A binder for this thioredoxin-like fold domain-containing protein faced a mixed chemical problem. The site combined exposed loop backbone with nonpolar side chains, tyrosines and arginines, and any polar group that lost its water on binding would need a new partner. All structures and binding changes described here were predicted by computation, not observed in experiments.

Target sequence: MFAALALPRAGTAAGGATLPRPASLAAEIERAVAGGKALVVMVSLEGCPYCKLVRESYLAPLRAGGQPVVEIEMARSLPLVDAQGRASTHEQVVRALGVRVAPTVLFLGRRGAEAAPRITGMPLPDFYGAYLQERVEAGNRAVSG

Starting minibinder, 63 residues: QSKLEAAQLQAFEEDKDAFKSYDFEPPKSLDDFKSSVKSIEELDNGSVEIEQKDGSGFVVLLD

Co-folded model of the target and the binder:
């Protein structure tokens, strides 16, 4: 008698991958900086197909590789402590960051300062991965330097 | 109609910086930006989706 061997896991592709939605940007920034890394913040909007692509194909894998990554929602009134430790909402924090385009990806360092230039929209899909890698590396250097 | 035009202007202003790190030329004018647009659509939540001919894209939230 032979036992059936487990089949390779099918359907383990990144489809439907999610990012954590934080309760506090200040806390997430502190934790990231303590590890010598910038906090990557994705600003998303419900129903945005470019947001789904950036989240699932780029940011979720980046987070799985060890980079601190969180997602905040452009138009939601959910509670969020801002980068300065003040009570706010996702929508208000996004507005204070001057973000009016989804997706937007920010690279935050000490006290919420941008440690590398943000990525606005889904520019040139063939080059997005390179954009992301370059900005992550620059942000981590700025934080650890 | 004017909402879609306002969205294109806002997108033009915000898209200019996307290409700096790759030595690409950003659109030099709003007219050049508009020429790059493949489609533009208002979504149910009042935001505006813009798809560009090169496959770039984003959604703009207007106030």

In the starting model, the binder's third strand and the following loop ran along the target, with Gly57, Val59 and Leu61 forming backbone hydrogen bonds to target Met122, Ala102 and Arg100, respectively. Binder Phe19 and Tyr22, in the first helix, and Phe24 just beyond it covered a patch made of target Leu124, Phe127 and Tyr131. Each mutant was compared with the parent sequence, meaning the best design up to that point.

## Mutant 1: Glu14Asp

Glu14Asp, in the binder's first helix, left computed binding about the same. Glutamate had rested against target Val101, whereas the shorter aspartate only grazed target Arg100, and binder Ser56 lost its hydrogen bond to the backbone of target Leu124. Neither loss seemed costly, but the parent sequence was retained.

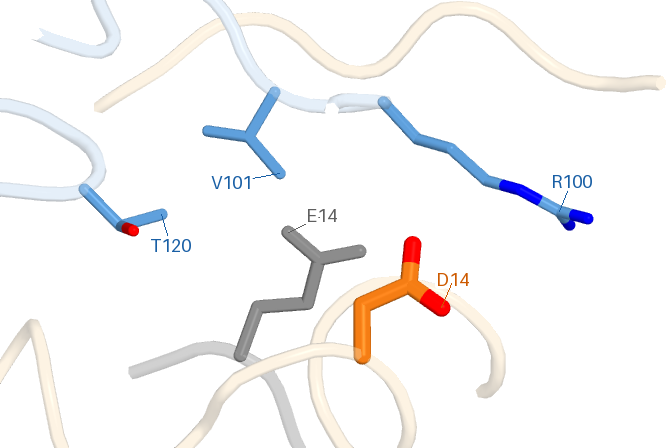
Glu14Asp near target Arg100, Val101 and Thr120, with the old side chain gray, the new one orange and target residues blue. The close-ups each come from a single predicted structure, whose polar contacts are dashed; some don't hold up in repeat predictions, and the text doesn't count them.

## Mutant 2: Phe19Met and Asp63Asn

Together, Phe19Met in the helix and Asp63Asn at the C-terminus were predicted to stabilize the complex. The contacts did not explain why. Position 19 exchanged packing against target Leu124 for a marginal contact with Pro123, position 63 gave up salt bridges to target Arg95 and Arg100, and binder Ser56 lost its hydrogen bond. Both edits were carried forward, their separate contributions unknown.

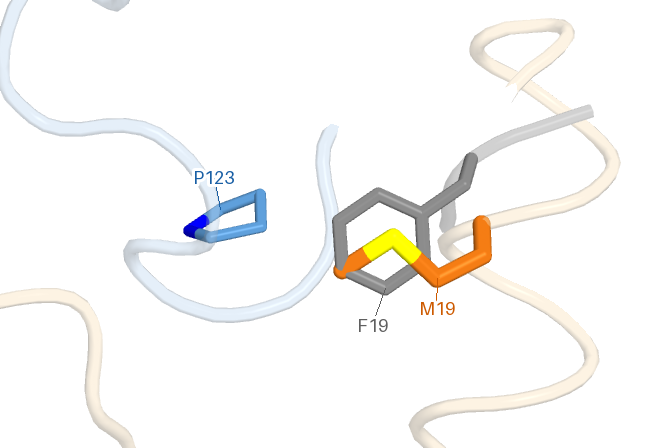
Phe19Met beside target Pro123, with the old binder superimposed on the new pose.

## Mutant 3: Val60Asp and Asn63Asp

Computed binding went down sharply with Val60Asp and Asn63Asp, and both were discarded. Binder Val60, in the third strand, had only brushed target Arg100, and Asn63 had lacked a steady partner. The mutant could not be placed reliably on the target. Since the starting design had accommodated Asp63, suspicion fell on Asp60, as aspartate suits strands much less than valine does, but that edit was not tested alone.

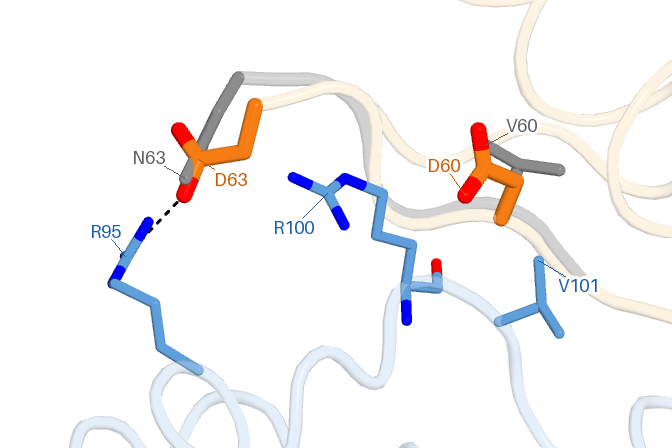
Val60Asp and Asn63Asp with target Arg95, Arg100 and Val101.

## Mutant 4: Met19Tyr and Glu51Ile

Combining Met19Tyr in the helix with Glu51Ile in the second strand was predicted to destabilize the complex. The old residues had made only glancing contact with target Pro123 and Tyr50, respectively. No trustworthy arrangement emerged for the mutant, so the cause remained unclear, and the parent sequence stood.

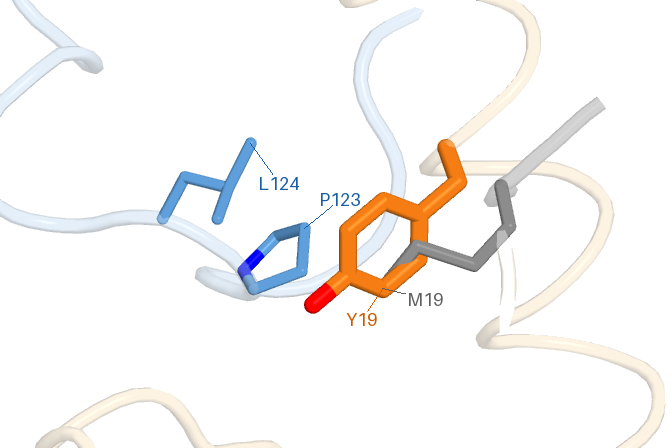
Met19Tyr near target Pro123 and Leu124.

## Mutant 5: Glu14Asn

With Glu14Asn, computed binding went down, and the edit was dropped. Asparagine lay against target Val101 just as glutamate had, so the contacts offered no explanation. Because the similarly sized aspartate had been tolerated in an earlier parent sequence, negative charge may have mattered more than length here, perhaps through attraction to nearby target Arg100.

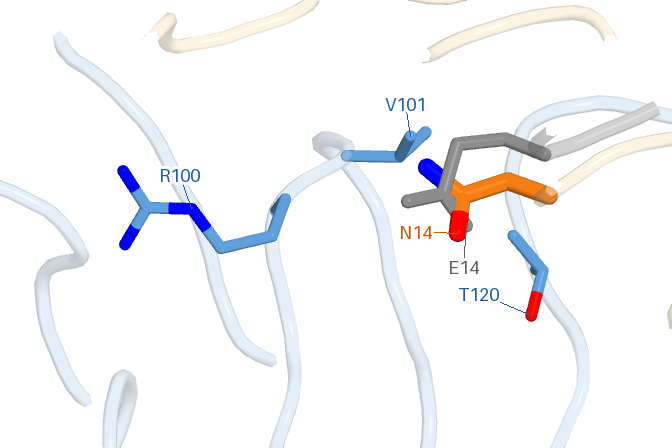
Glu14Asn with target Arg100, Val101 and Thr120.

## Mutant 6: Ile40Val and Gly57Phe

The pair Ile40Val and Gly57Phe was predicted to destabilize the complex and was not kept. Position 40, in the first strand, had no lasting target contact in either form. Phe57 preserved the backbone bond to target Met122 and reached target Tyr50, while binder Glu49 lost its packing against target Pro49 and Tyr50. The ring may have displaced a useful neighbor, a cost apparently not repaid by the return of binder Ser56's hydrogen bond, although Ile40Val could also have contributed.

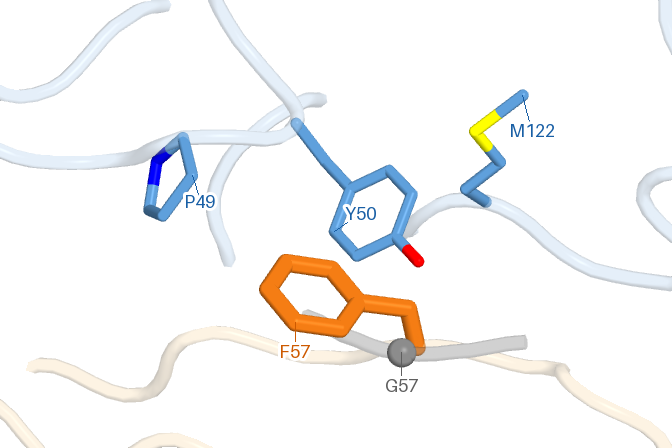
Gly57Phe among target Pro49, Tyr50 and Met122.

## Mutant 7: Leu61Trp

Computed binding went up with Leu61Trp, in the loop after the third strand. Leucine had packed against target Met74 alone. Tryptophan spread across target Leu45, Met74 and Ala75, and its backbone formed the hydrogen bond to target Arg100 seen in the starting design. The broad indole ring probably buried more of this nonpolar patch. Trp61 joined the parent sequence.

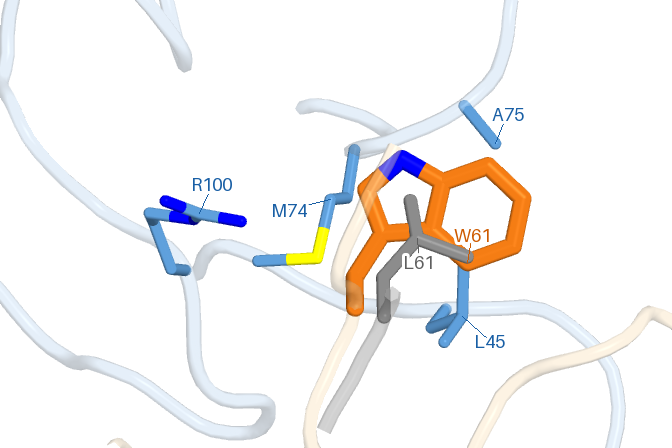
Leu61Trp with target Leu45, Met74, Ala75 and Arg100.

## Mutant 8: Trp61Met

Trp61Met was predicted to destabilize the complex greatly. Methionine kept the contact with target Met74 and the backbone bond to Arg100 but no longer reached Leu45 or Ala75. Binder Asn45 also lost a hydrogen bond to the backbone of target Glu46. Taken with the leucine result, this suggested that being nonpolar was not enough and that the side chain had to span the patch. Tryptophan stayed.

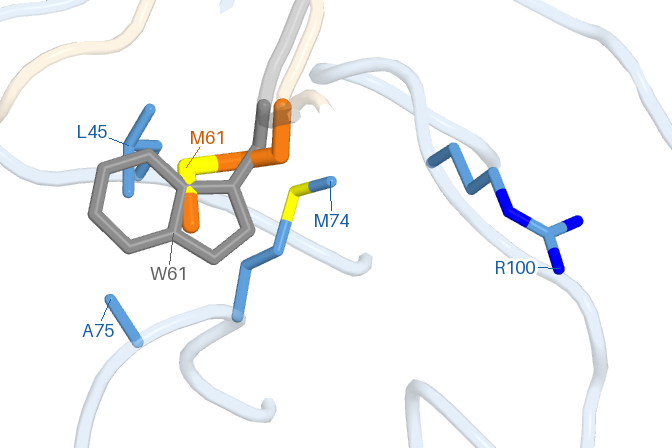
Trp61Met with target Leu45, Met74, Ala75 and Arg100.

## Mutant 9: Ser21Leu and Asn63Ser

Ser21Leu in the helix, together with Asn63Ser, sent computed binding far down. In the parent sequence, the backbones of these residues had by now formed hydrogen bonds to target Arg135 and Arg95, respectively. Leu21 leaned on target Pro117 instead, and Ser63 scarcely reached Arg95. Releasing the arginines plausibly cost more than the nonpolar contact returned, but the edits could not be judged separately. Neither was kept.

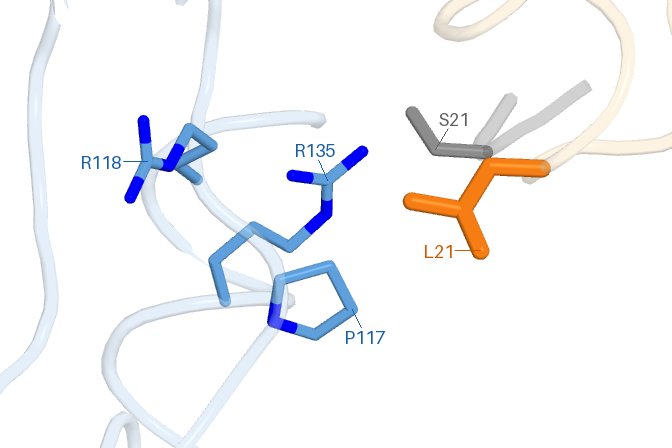
Ser21Leu near target Pro117, Arg118 and Arg135.

## Mutant 10: Glu49Asp and Asp54Asn

Glu49Asp in the second strand and Asp54Asn in the following loop were jointly predicted to stabilize the complex. Glu49 had lain against target Pro49 and Tyr50. Asp49 let go of the proline but both packed against and hydrogen-bonded to the tyrosine, which also gained a bond to the backbone of binder Ile50. Neutral Asn54 settled onto target Leu124, which aspartate had only skimmed. Better polar geometry, less charge beside a nonpolar residue, or both may have helped. The pair entered the parent sequence.

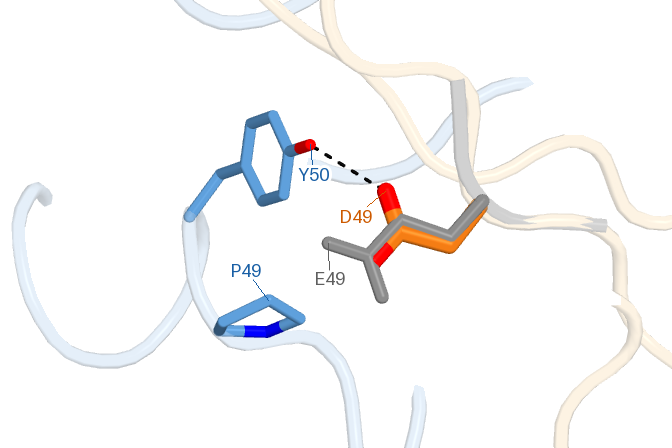
Glu49Asp beside target Pro49 and Tyr50.

## Mutant 11: Ser21Trp and Tyr22Arg

The helix edits Ser21Trp and Tyr22Arg lowered computed binding and were set aside. Trp21 lay against target Arg135 but lacked serine's backbone hydrogen bond to it. Tyr22 had contacted target Pro123, Tyr131 and Arg135 and bonded to the backbone of Thr120, whereas Arg22 retained only Tyr131. Lost packing, lost hydrogen bonds and a new positive charge near Arg135 were all possible causes.

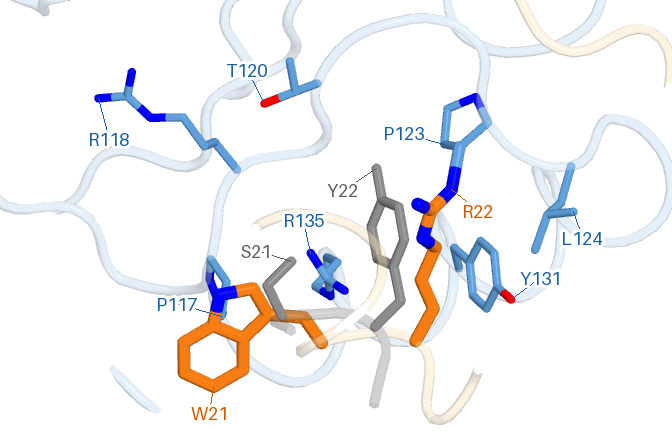
Ser21Trp and Tyr22Arg with target residues including Thr120, Pro123, Tyr131 and Arg135.

## Mutant 12: Gly57Phe and Leu62Tyr

A large destabilization was predicted for Gly57Phe with Leu62Tyr, so the parent sequence was unchanged. Loop position 62 lost its faint contact with target Arg100. Phe57 kept its backbone bond and added packing against target Tyr50, Pro103 and Met122, and further contacts appeared elsewhere, but binder Asp49 and Ile50 lost their hold on target Tyr50. Both mutants carrying Phe57 thus separated binder position 49 from that tyrosine, which suggested crowding, though neither isolated the edit.

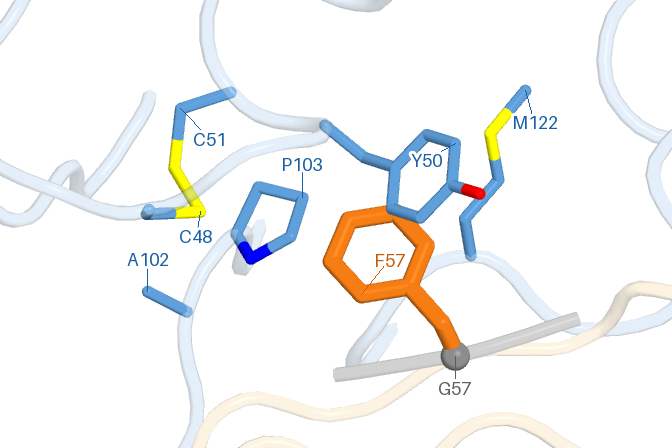
Gly57Phe with target residues including Tyr50, Pro103 and Met122.

## Mutant 13: Phe58Tyr

Phe58Tyr, in the third strand, raised computed binding and was carried forward. Both rings sat against target Val101 and Gly121, and the added hydroxyl had no evident partner. Elsewhere, binder Ala18 and Val59 gained packing against target Pro123 and Ala102, and binder Ser21 bonded to target Arg135 through its side chain instead of its backbone. Binder Glu14 and Phe24 lost contact with target Val101 and Tyr131. The benefit may have come from a small resettling of the whole interface.

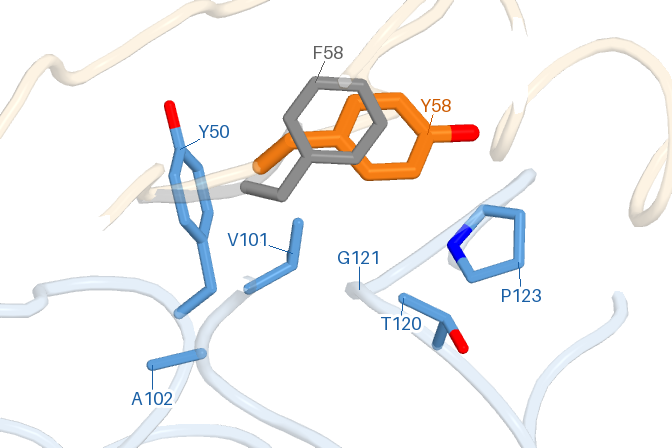
Phe58Tyr with target residues including Val101, Ala102, Gly121 and Pro123.

## Mutant 14: Tyr22Leu and Gly55Met

Computed binding fell steeply with Tyr22Leu and Gly55Met, and neither was retained. Binder Tyr22 had covered target Leu124, Phe127 and Tyr131, while Gly55, in the third strand, had lightly met target Met122 and Pro125. The mutant's placement was too uncertain to interpret. Leucine may have been a poor substitute for the aromatic ring, or the strand may have needed glycine's backbone freedom where it left the loop.

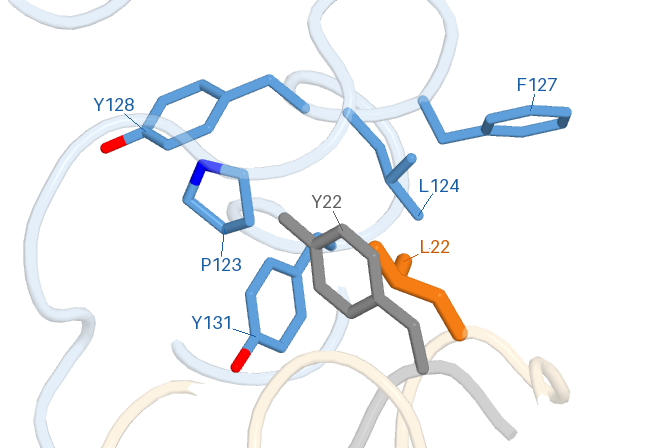
Tyr22Leu near target Pro123, Leu124, Phe127, Tyr128 and Tyr131.

## Mutant 15: Ser56Thr

Ser56Thr, in the third strand, made little difference to computed binding. Like serine, threonine rested on target Pro123 and hydrogen-bonded to the backbone of Leu124, while binder Glu14 regained contact with target Val101. The extra methyl group apparently fitted without adding much, and serine stayed.

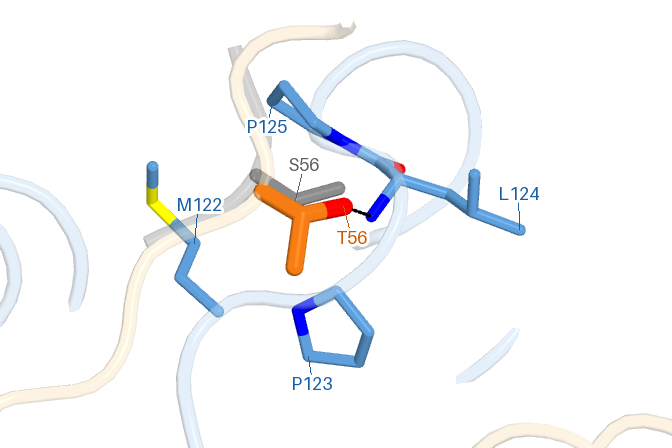
Ser56Thr beside target Met122, Pro123, Leu124 and Pro125.

## Mutant 16: Ser56Glu

Ser56Glu was predicted to destabilize the complex and was dropped. Glutamate kept the hydrogen bond and extended its packing from target Pro123 to Leu124 and Pro125. Among other shifts, binder Ala18 and Val59 lost their packing against target Pro123 and Ala102. Unlike serine or threonine, glutamate brought a charge against this nonpolar loop, and shedding its water may have outweighed the added contact.

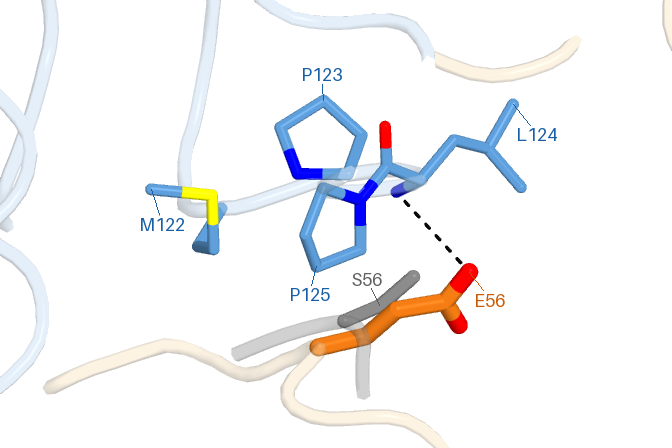
Ser56Glu beside target Met122, Pro123, Leu124 and Pro125.

## Mutant 17: Phe24Arg

Computed binding held roughly steady with Phe24Arg, in the loop after the helix. Arginine still lay against target Leu124 and Phe127, presumably using its hydrocarbon stem, and added a hydrogen bond to target Tyr131. Gains and losses elsewhere appeared to balance, and the parent sequence kept phenylalanine.

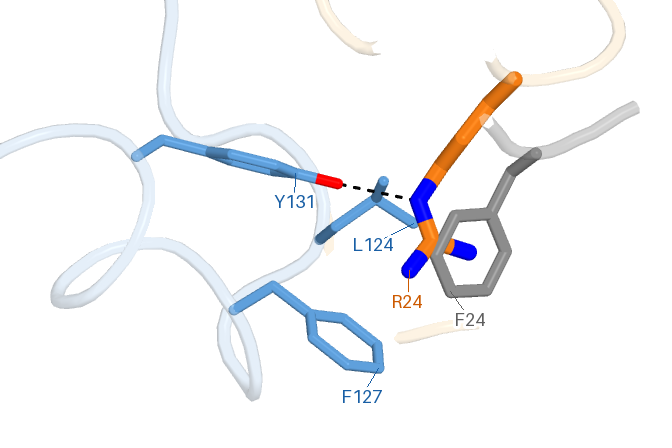
Phe24Arg with target Leu124, Phe127 and Tyr131.

## The resulting design and the target's preferences

The best design overall was mutant 13, carrying Phe19Met, Glu49Asp, Asp54Asn, Phe58Tyr, Leu61Trp and Asp63Asn. Its computed binding was far better than that of the start, and its interface was predicted with confidence.

Final sequence: QSKLEAAQLQAFEEDKDAMKSYDFEPPKSLDDFKSSVKSIEELDNGSVDIEQKNGSGYVVWLN

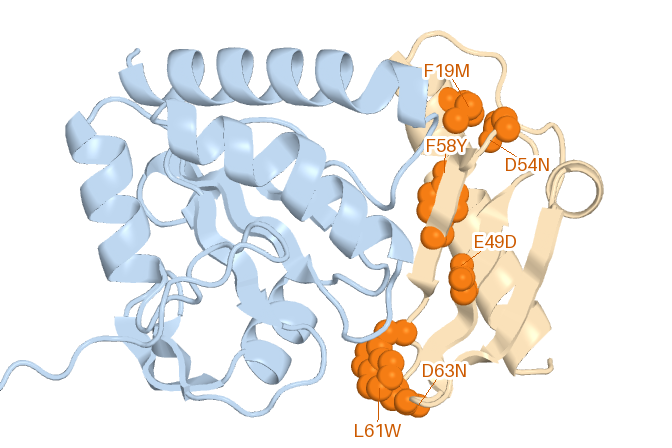
The final complex, with the target pale blue, the binder pale orange and side chains that differ from the start as orange spheres.

The predictions favored a binder whose backbone at positions 57, 59 and 61 paired with target Met122, Ala102 and Arg100. The clearest side-chain preferences, each isolated by a single edit, were tryptophan at 61, spanning target Leu45, Met74 and Ala75, and tyrosine at 58, over target Val101 and Gly121. A small hydroxyl-bearing residue suited position 56, an acidic one suited 14, and 24 accepted either phenylalanine or arginine.

Paired edits gave less certain support for a short acid at binder position 49 facing target Tyr50, a neutral amide at 54, serine at 21 near target Arg135, and tyrosine at 22 against target Leu124, Phe127 and Tyr131. The predictions argued against smaller side chains at 61, glutamate at 56 and asparagine at 14, and more tentatively against aspartate at 60 or bulk in place of the glycines at 55 and 57. Added contact was a poor guide to computed binding when it came at the expense of hydrogen bonds to target Tyr50 or the flanking arginines.